Mutating a minibinder against archaeal Gar1

An exposed β-sheet with hydrophobic side chains beside charged ones asks a binder to cover the former without stranding the latter away from water. Such a site was the problem here, on the H/ACA RNA-protein complex protein Gar1 from a Candidatus Bathyarchaeota archaeon.

Target sequence: MSSFFYPSFWCRDMSLKKIGQILHSGPGNKAIAKVDAPLNLGATVFDIRKKPIGVVLDVFGPVSSPYVEIEVKGRNPEKLVNYQIFAPSKSRHIKVKGRKK

Starting 90-residue minibinder: SKLVKMYLRLKNGKIILVILEPGKPAIEVEIKSKKEYLDIIKSYKKEKDIEILTTSINGKIKDFPVEYEKKNPFEYAEKQFDLFEELLKQ

Predicted starting complex, target first:
């Protein structure tokens, strides 16, 4: 579960980086994207306006050319085809020591 | 592009084939037998190139030899399906 942090550190990390592009919508409110590197399951992905699109459900494909399946939340996946997608480079985890869920 | 990509996933005790054709929404099909999977691949190969994608298990990509994909996608697909059948039995 991505940190739903509250005020001062819930900023969309300004280091959101382009990580790929949505290529397909899919049944069950899903989107398939080609990405530059695998993403952790449950990671949130964002659009170019830094608005959340949804969360990663699965990662598949060759290591050199990975894809992700995204559960789209609150938006129509068909209208997201061709969107660039973004994620934090180090995710906020906040990671104090590094890891969390 | 004429390259159609396919991958399997487990969902609610079922093996689901996902078919990704450029410019189209993804198609999901429940696959109940190896023959059914191979028949679908055969149907697409009549007019299109096929790439069988590896599938993650618990977020880890499970690679199969790429040369199976290029030389004989049916052999790769058979091994992939066998893996998924075993996972259903656990």
């Amino acid at each position: 579960m991505s940190s739903f942090f509250y005020p001062s550190f819930w900023c969309r990390d300004m280091s959101l980086k382009k990580i790929g592009q949505i290529l397909h919508s899919g049944p069950g409110n899903k989107a398939i994207a080609k990405v530059d590197a695998p993403l952790n399951l449950g990671a949130t992905v964002f659009d170019i306006r830094k608005k959340p699109i949804g969360v990663v459900l699965d990662v598949f494909g060759p290591v050199s050319s990975p894809y992700v399946e995204i559960e789209v939340k609150g938006r129509n996946p068909e209208k997201l085809v061709n969107y660039q997608i973004f994620a934090p480079s180090k995710s906020r985890h906040i990671k104090v020591k590094g890891r969390k869920k | 592009s004429k390259l159609v990509k396919m991958y399997l996933r487990l969902k609610n005790g079922k093996i689901i084939l996902v078919i990704l054709e450029p410019g189209k929404p993804a198609i999901e099909v429940e696959i109940k037998s190896k023959k059914e999977y191979l028949d679908i691949i055969k149907s697409y190969k009549k007019e299109k190139d096929i790439e069988i994608l590896t599938t993650s298990i618990n977020g880890k990509i499970k690679d199969f030899p790429v040369e199976y994909e290029k030389k004989n996608p049916f052999e790769y697909a058979e091994k992939q399906f066998d893996l998924f059948e075993e996972l259903l039995k656990q």

All structures and binding outcomes were computed, and none was checked by experiment. Each variant mutated the incumbent, the best binder up to that point.

The first variant was E28R/T54W/S56F. Glu28 had rested on target Pro27, Thr54 had hydrogen-bonded to target Gly61, and Ser56 to target Asp58 and Val59. Predicted affinity fell sharply. No reliable complex emerged, perhaps because two aromatic rings could not fit where the backbones met.

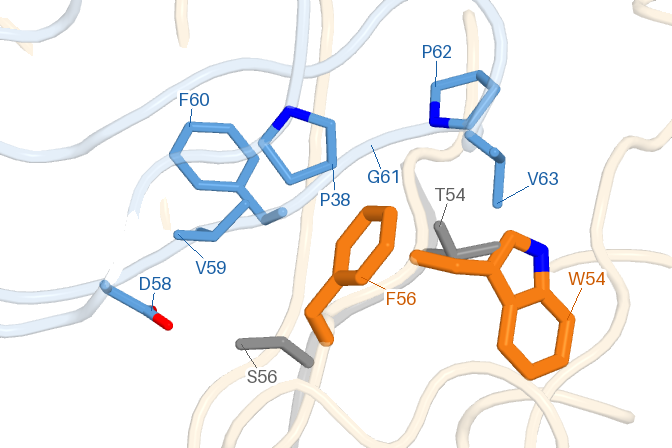
S56F and T54W near target Asp58, Val59 and Gly61, with old side chains gray, new ones orange and target residues blue. In every panel, a dashed line is a polar contact in that particular model; the text follows the consensus of the predictions, so the two can differ.

In R9W/E21D/A26M/L53F, Arg9 had formed a salt bridge with target Glu69, Glu21 had grazed target His24, Ala26 had paired backbones with target Ser25, and Leu53 had covered target Phe60, Gly61 and Tyr67. The set was expected to hurt badly. Trp9 and Met26 found packing partners, but the binder shifted, Phe53 lay on target Pro62, and Thr54 lost its hydrogen bonds. Added bulk probably displaced the interface.

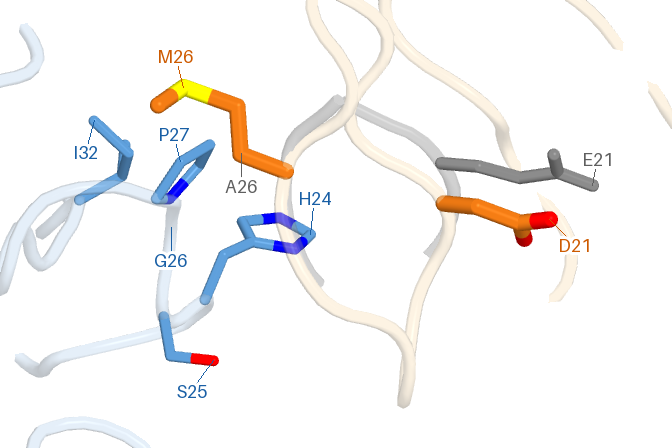
A26M and E21D near target His24, Ser25 and Ile32.

K5R/Y7R/T54S changed the residues facing target Tyr67, Phe60 and Gly61, respectively. Predicted affinity rose, and this became the incumbent. Arg5 and Ser54 preserved the earlier contacts, while Arg7 stayed against Phe60 and added a salt bridge to target Asp58. Arginine's long stem and charged tip plausibly suited that mixed patch, though no mutation was tested alone.

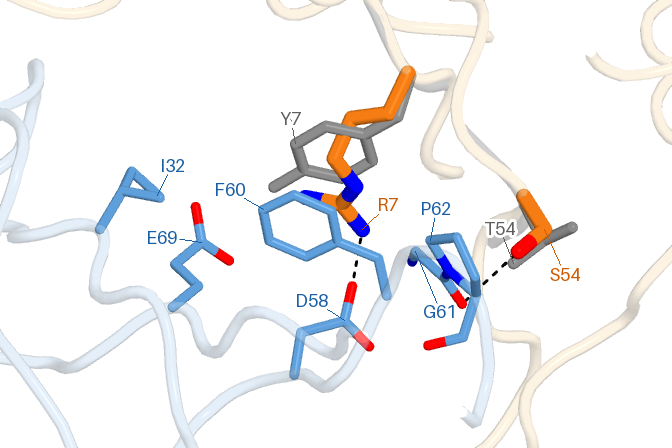
T54S and Y7R near target Asp58, Phe60 and Gly61.

R5V/R7A/A26L replaced both new arginines, along with the alanine bonded to target Ser25. It was predicted to diminish binding. Val5 scarcely reached target Tyr67, and Ala7 could not pair with target Asp58. Arg9 took up that acid and Leu26 met target Gly26 and Ile32, apparently without making up the loss.

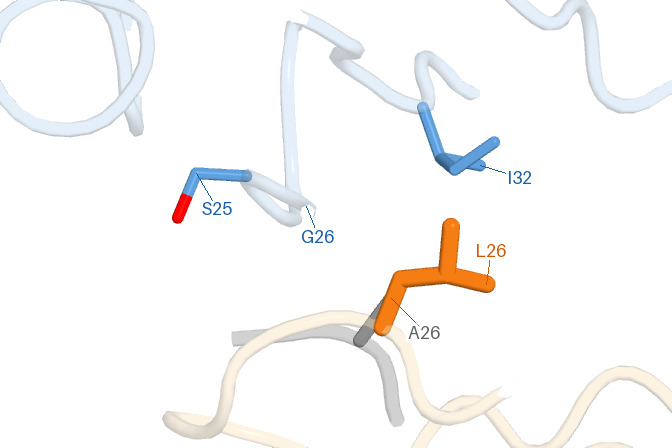
A26L near target Ser25, Gly26 and Ile32.

Next came R7D/L20K/E21D. Arg7 had bridged to target Asp58, Leu20 had nestled among target His24, Ile32 and Phe60, and Glu21 lay at the rim. Predicted affinity fell steeply, with no dependable docking. An acid facing Asp58 and a charge on a hydrophobic patch were both likely liabilities.

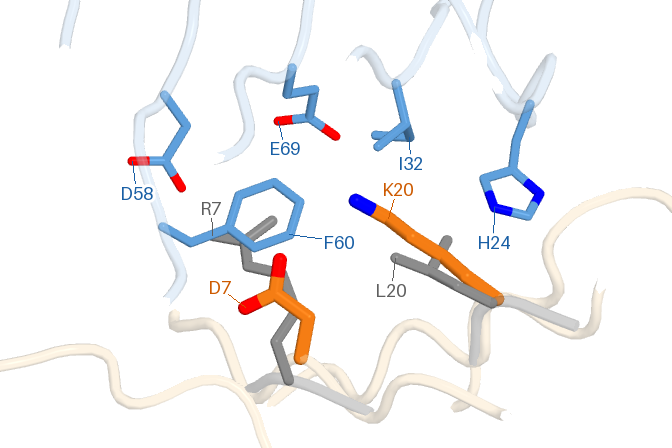
L20K and R7D, laid onto the incumbent's pose, near target Ile32, Asp58 and Phe60.

E21Y/A26L/S56Y altered a glancing contact with target His24, the backbone partner of target Ser25, and the serine bonded to target Asp58 and Val59. This was expected to hurt considerably. Leu26 packed more broadly, and Tyr56 reached target Val59, Phe60 and Gly61, but the Asp58 hydrogen bond vanished and Glu28 left target Pro27. Extra packing seemed a poor substitute.

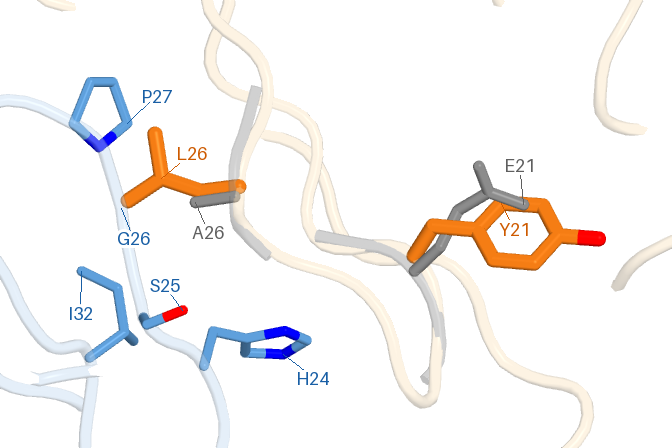
A26L and E21Y near target His24, Ser25 and Pro27.

For E47N/L53H/S54T, Glu47 had no lasting target contact, Leu53 lay on target Phe60 and Tyr67, and Ser54 bonded to target Gly61. Predicted affinity fell. His53 touched more of Gar1, but the binder moved, and positions 54 and 56 lost hydrogen bonds to the target backbone. Since Thr54 had bonded well in the starting design, the more polar histidine was the likelier cause.

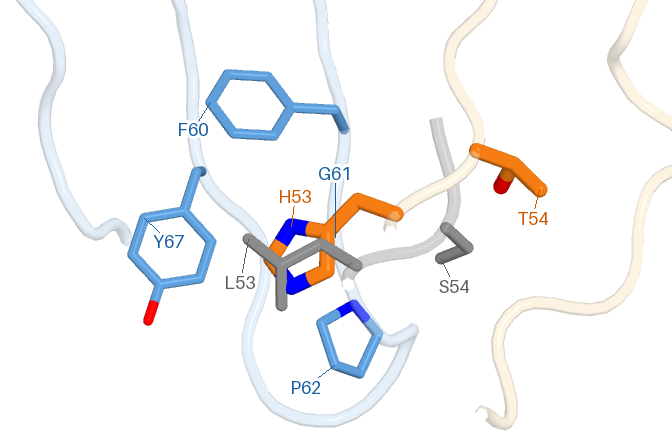
L53H and S54T near target Phe60, Gly61 and Tyr67.

R5E/L20F/E28Y/E69I changed Arg5 on target Tyr67, Leu20 on the hydrophobic patch, Glu28 on target Pro27, and the binder's own Glu69, outside the interface. These mutations were predicted to diminish binding greatly. The binder could not be placed reliably; charge reversal at position 5 or crowding at 20 may have contributed.

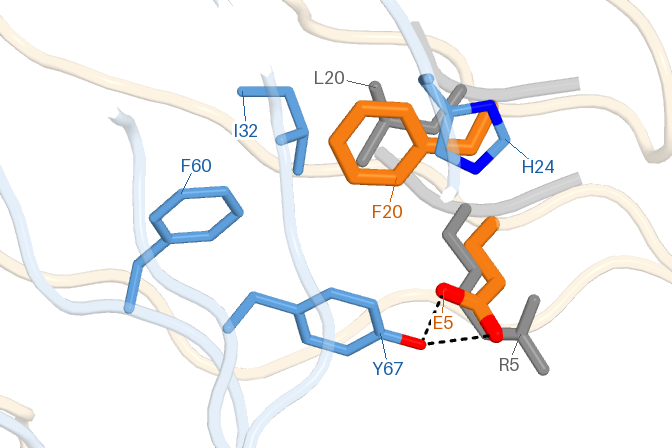
L20F and R5E near target Ile32, Phe60 and Tyr67.

R9E/L20F/I61P replaced the same leucine, the arginine paired with target Glu69, and the isoleucine against target Val59 and Val63. Predicted affinity fell a long way, leaving no trustworthy complex. Glu9 may have repelled the target's acids, and Phe20 was again a suspect, though never isolated.

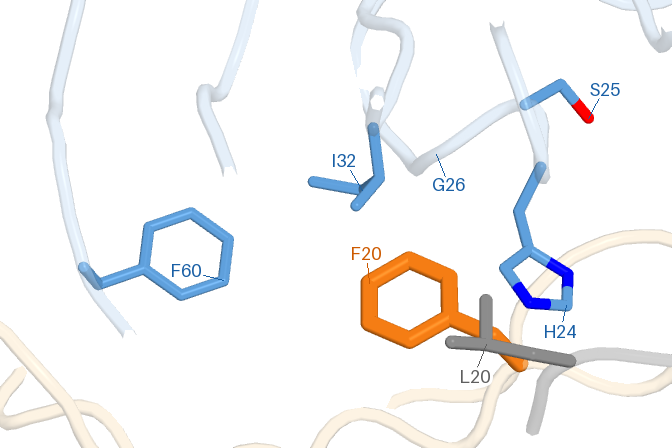
L20F near target His24, Ile32 and Phe60.

In E21Y/P25D/S56Y, Glu21 and Pro25 had only brushed target His24 and Ser25, whereas Ser56 had bonded to target Asp58 and Val59. The combination was expected to hurt severely, and no convincing binding mode appeared. As with the earlier aromatics at position 56, a ring may have been too large there.

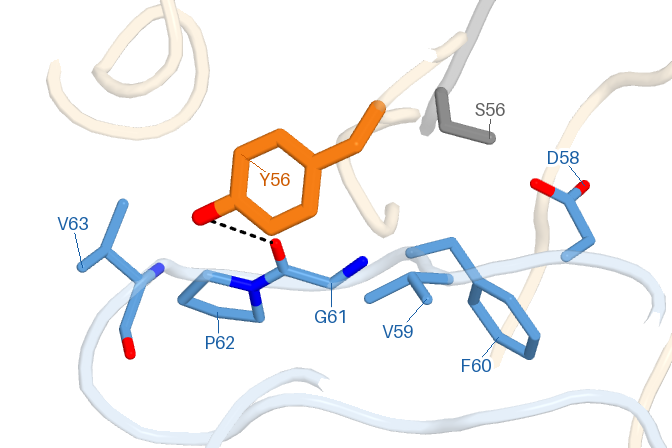
S56Y near target Asp58, Val59 and Phe60.

R7L/E21R/E28D exchanged the arginine on target Asp58 and Phe60 and the glutamates beside target His24 and Pro27. It was predicted to diminish binding. Leu7 still met Phe60, Arg21 gained a backbone hydrogen bond with His24, and Arg9 picked up Asp58, but Leu20 and Leu53 slipped off Phe60. Hydrophobic contact alone seemed insufficient at position 7.

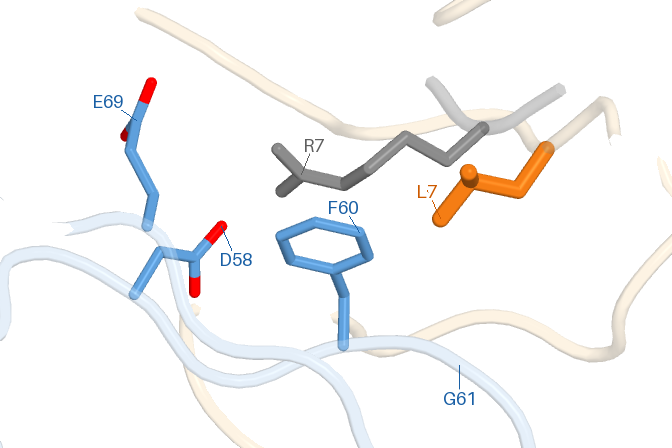
R7L near target Asp58, Phe60 and Glu69.

R7A/K24E/A26P removed that arginine again, with Lys24 and Ala26, which had made backbone hydrogen bonds to target His24 and Ser25. Predicted affinity fell drastically, and the modelled placement was uncertain. Proline lacks an amide hydrogen, so it may have broken the backbone pairing, compounding the loss of Arg7.

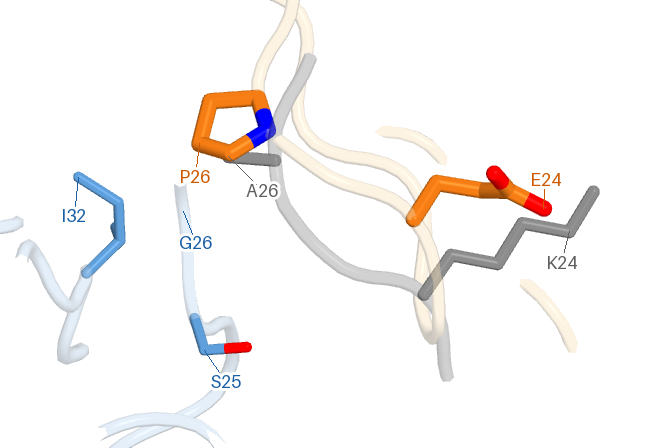
A26P and K24E near target Ser25, Gly26 and Ile32.

L3I/V18T/E67P involved two strand residues and a loop residue, none in sustained contact with Gar1. It was predicted to boost binding and became the incumbent. The new residues also stayed off the target, so contacts did not explain the gain.

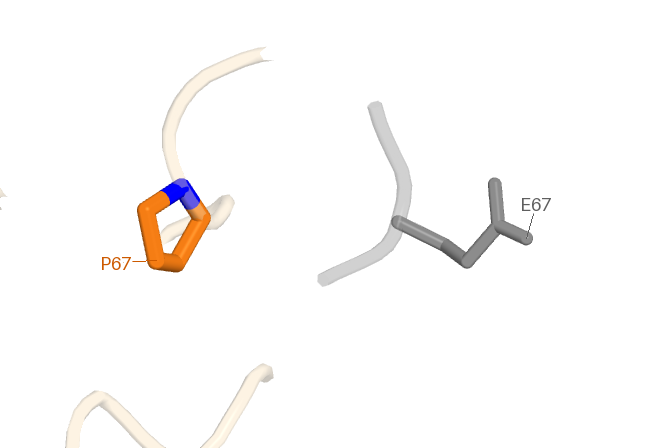
E67P, with the old binder laid onto the new pose and no target residue close enough to draw.

L17A/E47N/K48Y/F84L likewise changed residues with no persistent target partner. Predicted affinity rose, and these mutations were carried forward too. None engaged Gar1 directly. Elsewhere, Arg9 gained a salt bridge to target Asp58, Arg7 lost one to target Glu69, and Leu53 and Ser54 each gave up a contact with target Gly61. This mixed exchange offered no clear explanation.

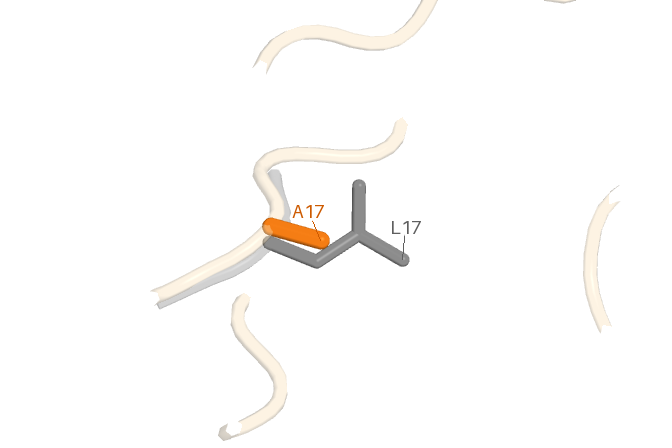
L17A, with no target residue close enough to draw.

V4P/S54T/S56T altered a strand valine outside the interface and the serines bonded to target Gly61, Asp58 and Val59. It was expected to hurt greatly. The binder shifted, Thr54 lost the backbone pairing with Gly61, and Thr56 lost the bond to Asp58. Proline may have distorted the strand, or branching at position 56 may have crowded the loop.

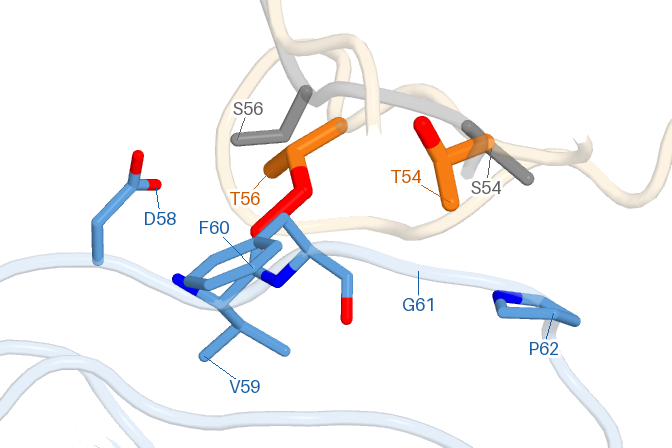
S54T and S56T near target Asp58, Val59 and Gly61.

Before L53S/T55M/G59N, Leu53 had covered target Phe60 and Tyr67, while Thr55 and Gly59 had skimmed target Phe60 and Leu41. Predicted affinity fell heavily. Ser53 hardly reached Gar1, Ser54 traded its backbone pairing with target Gly61 for a side-chain bond, and Ile61 left target Val63. Leucine's packing had probably helped hold this segment in register.

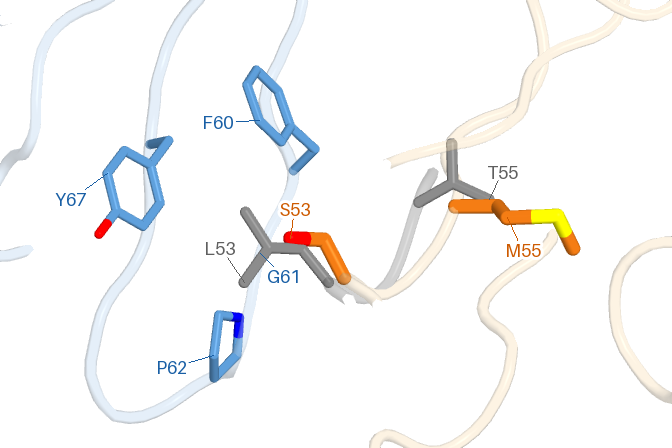
L53S and T55M near target Phe60, Gly61 and Tyr67.

P22G/P25K/A26R replaced two prolines lightly touching target His24 and Ser25, plus the alanine paired with Ser25. It was predicted to diminish binding severely, and no credible complex formed. Losing both prolines may have loosened the loop that presented those backbone groups.

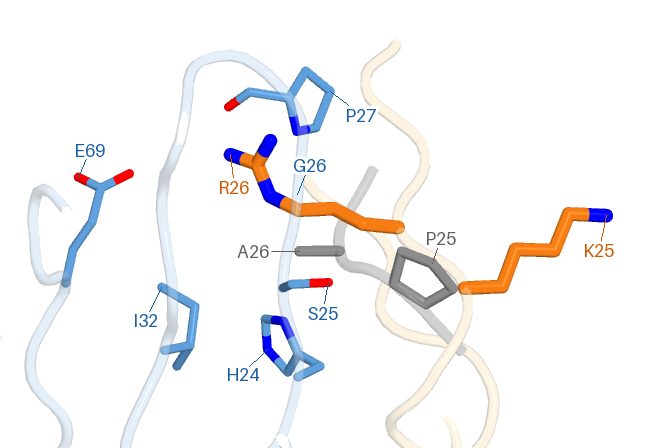
A26R and P25K near target His24, Ser25 and Pro27.

The best design overall was the L17A/E47N/K48Y/F84L variant, which also carried K5R/Y7R/T54S and L3I/V18T/E67P. Its predicted affinity had risen far above the start, and its interface was modelled with confidence.

Final sequence: SKIVRMRLRLKNGKIIATILEPGKPAIEVEIKSKKEYLDIIKSYKKNYDIEILSTSINGKIKDFPVPYEKKNPFEYAEKQFDLLEELLKQ

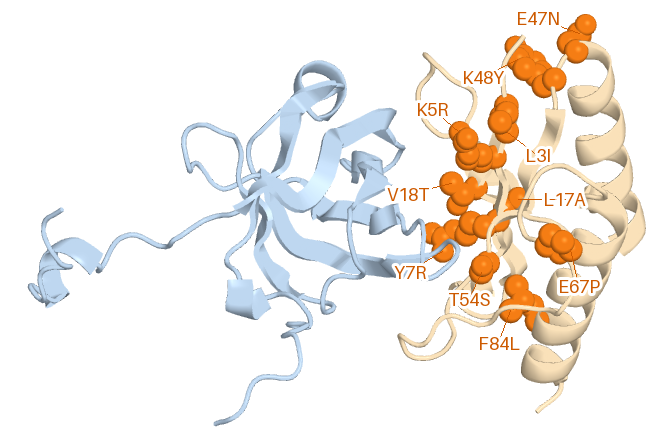
The final complex, with Gar1 pale blue, the binder pale orange and side chains that differ from the start as orange spheres.

The predictions favored a binder with arginines along its first strand: Arg5 hydrogen-bonded to target Tyr67, Arg7 spanning target Phe60 and Asp58, and Arg9 bridging target Asp58 and Glu69. They favored medium aliphatic side chains for packing, with Leu20 on target His24, Ile32 and Phe60, Leu53 on target Phe60 and Tyr67, and Ile61 on target Val59 and Val63. Small residues suited the close backbone approaches, with Ala26 at target Ser25, Ser54 at target Gly61, and Ser56 at target Val59. Because mutations always came in groups, the things to avoid remained inferences: acids replacing the arginines, aromatic or polar replacements for the two leucines, bulk at positions 26, 54 and 56, and new prolines in the first strand or at contact positions.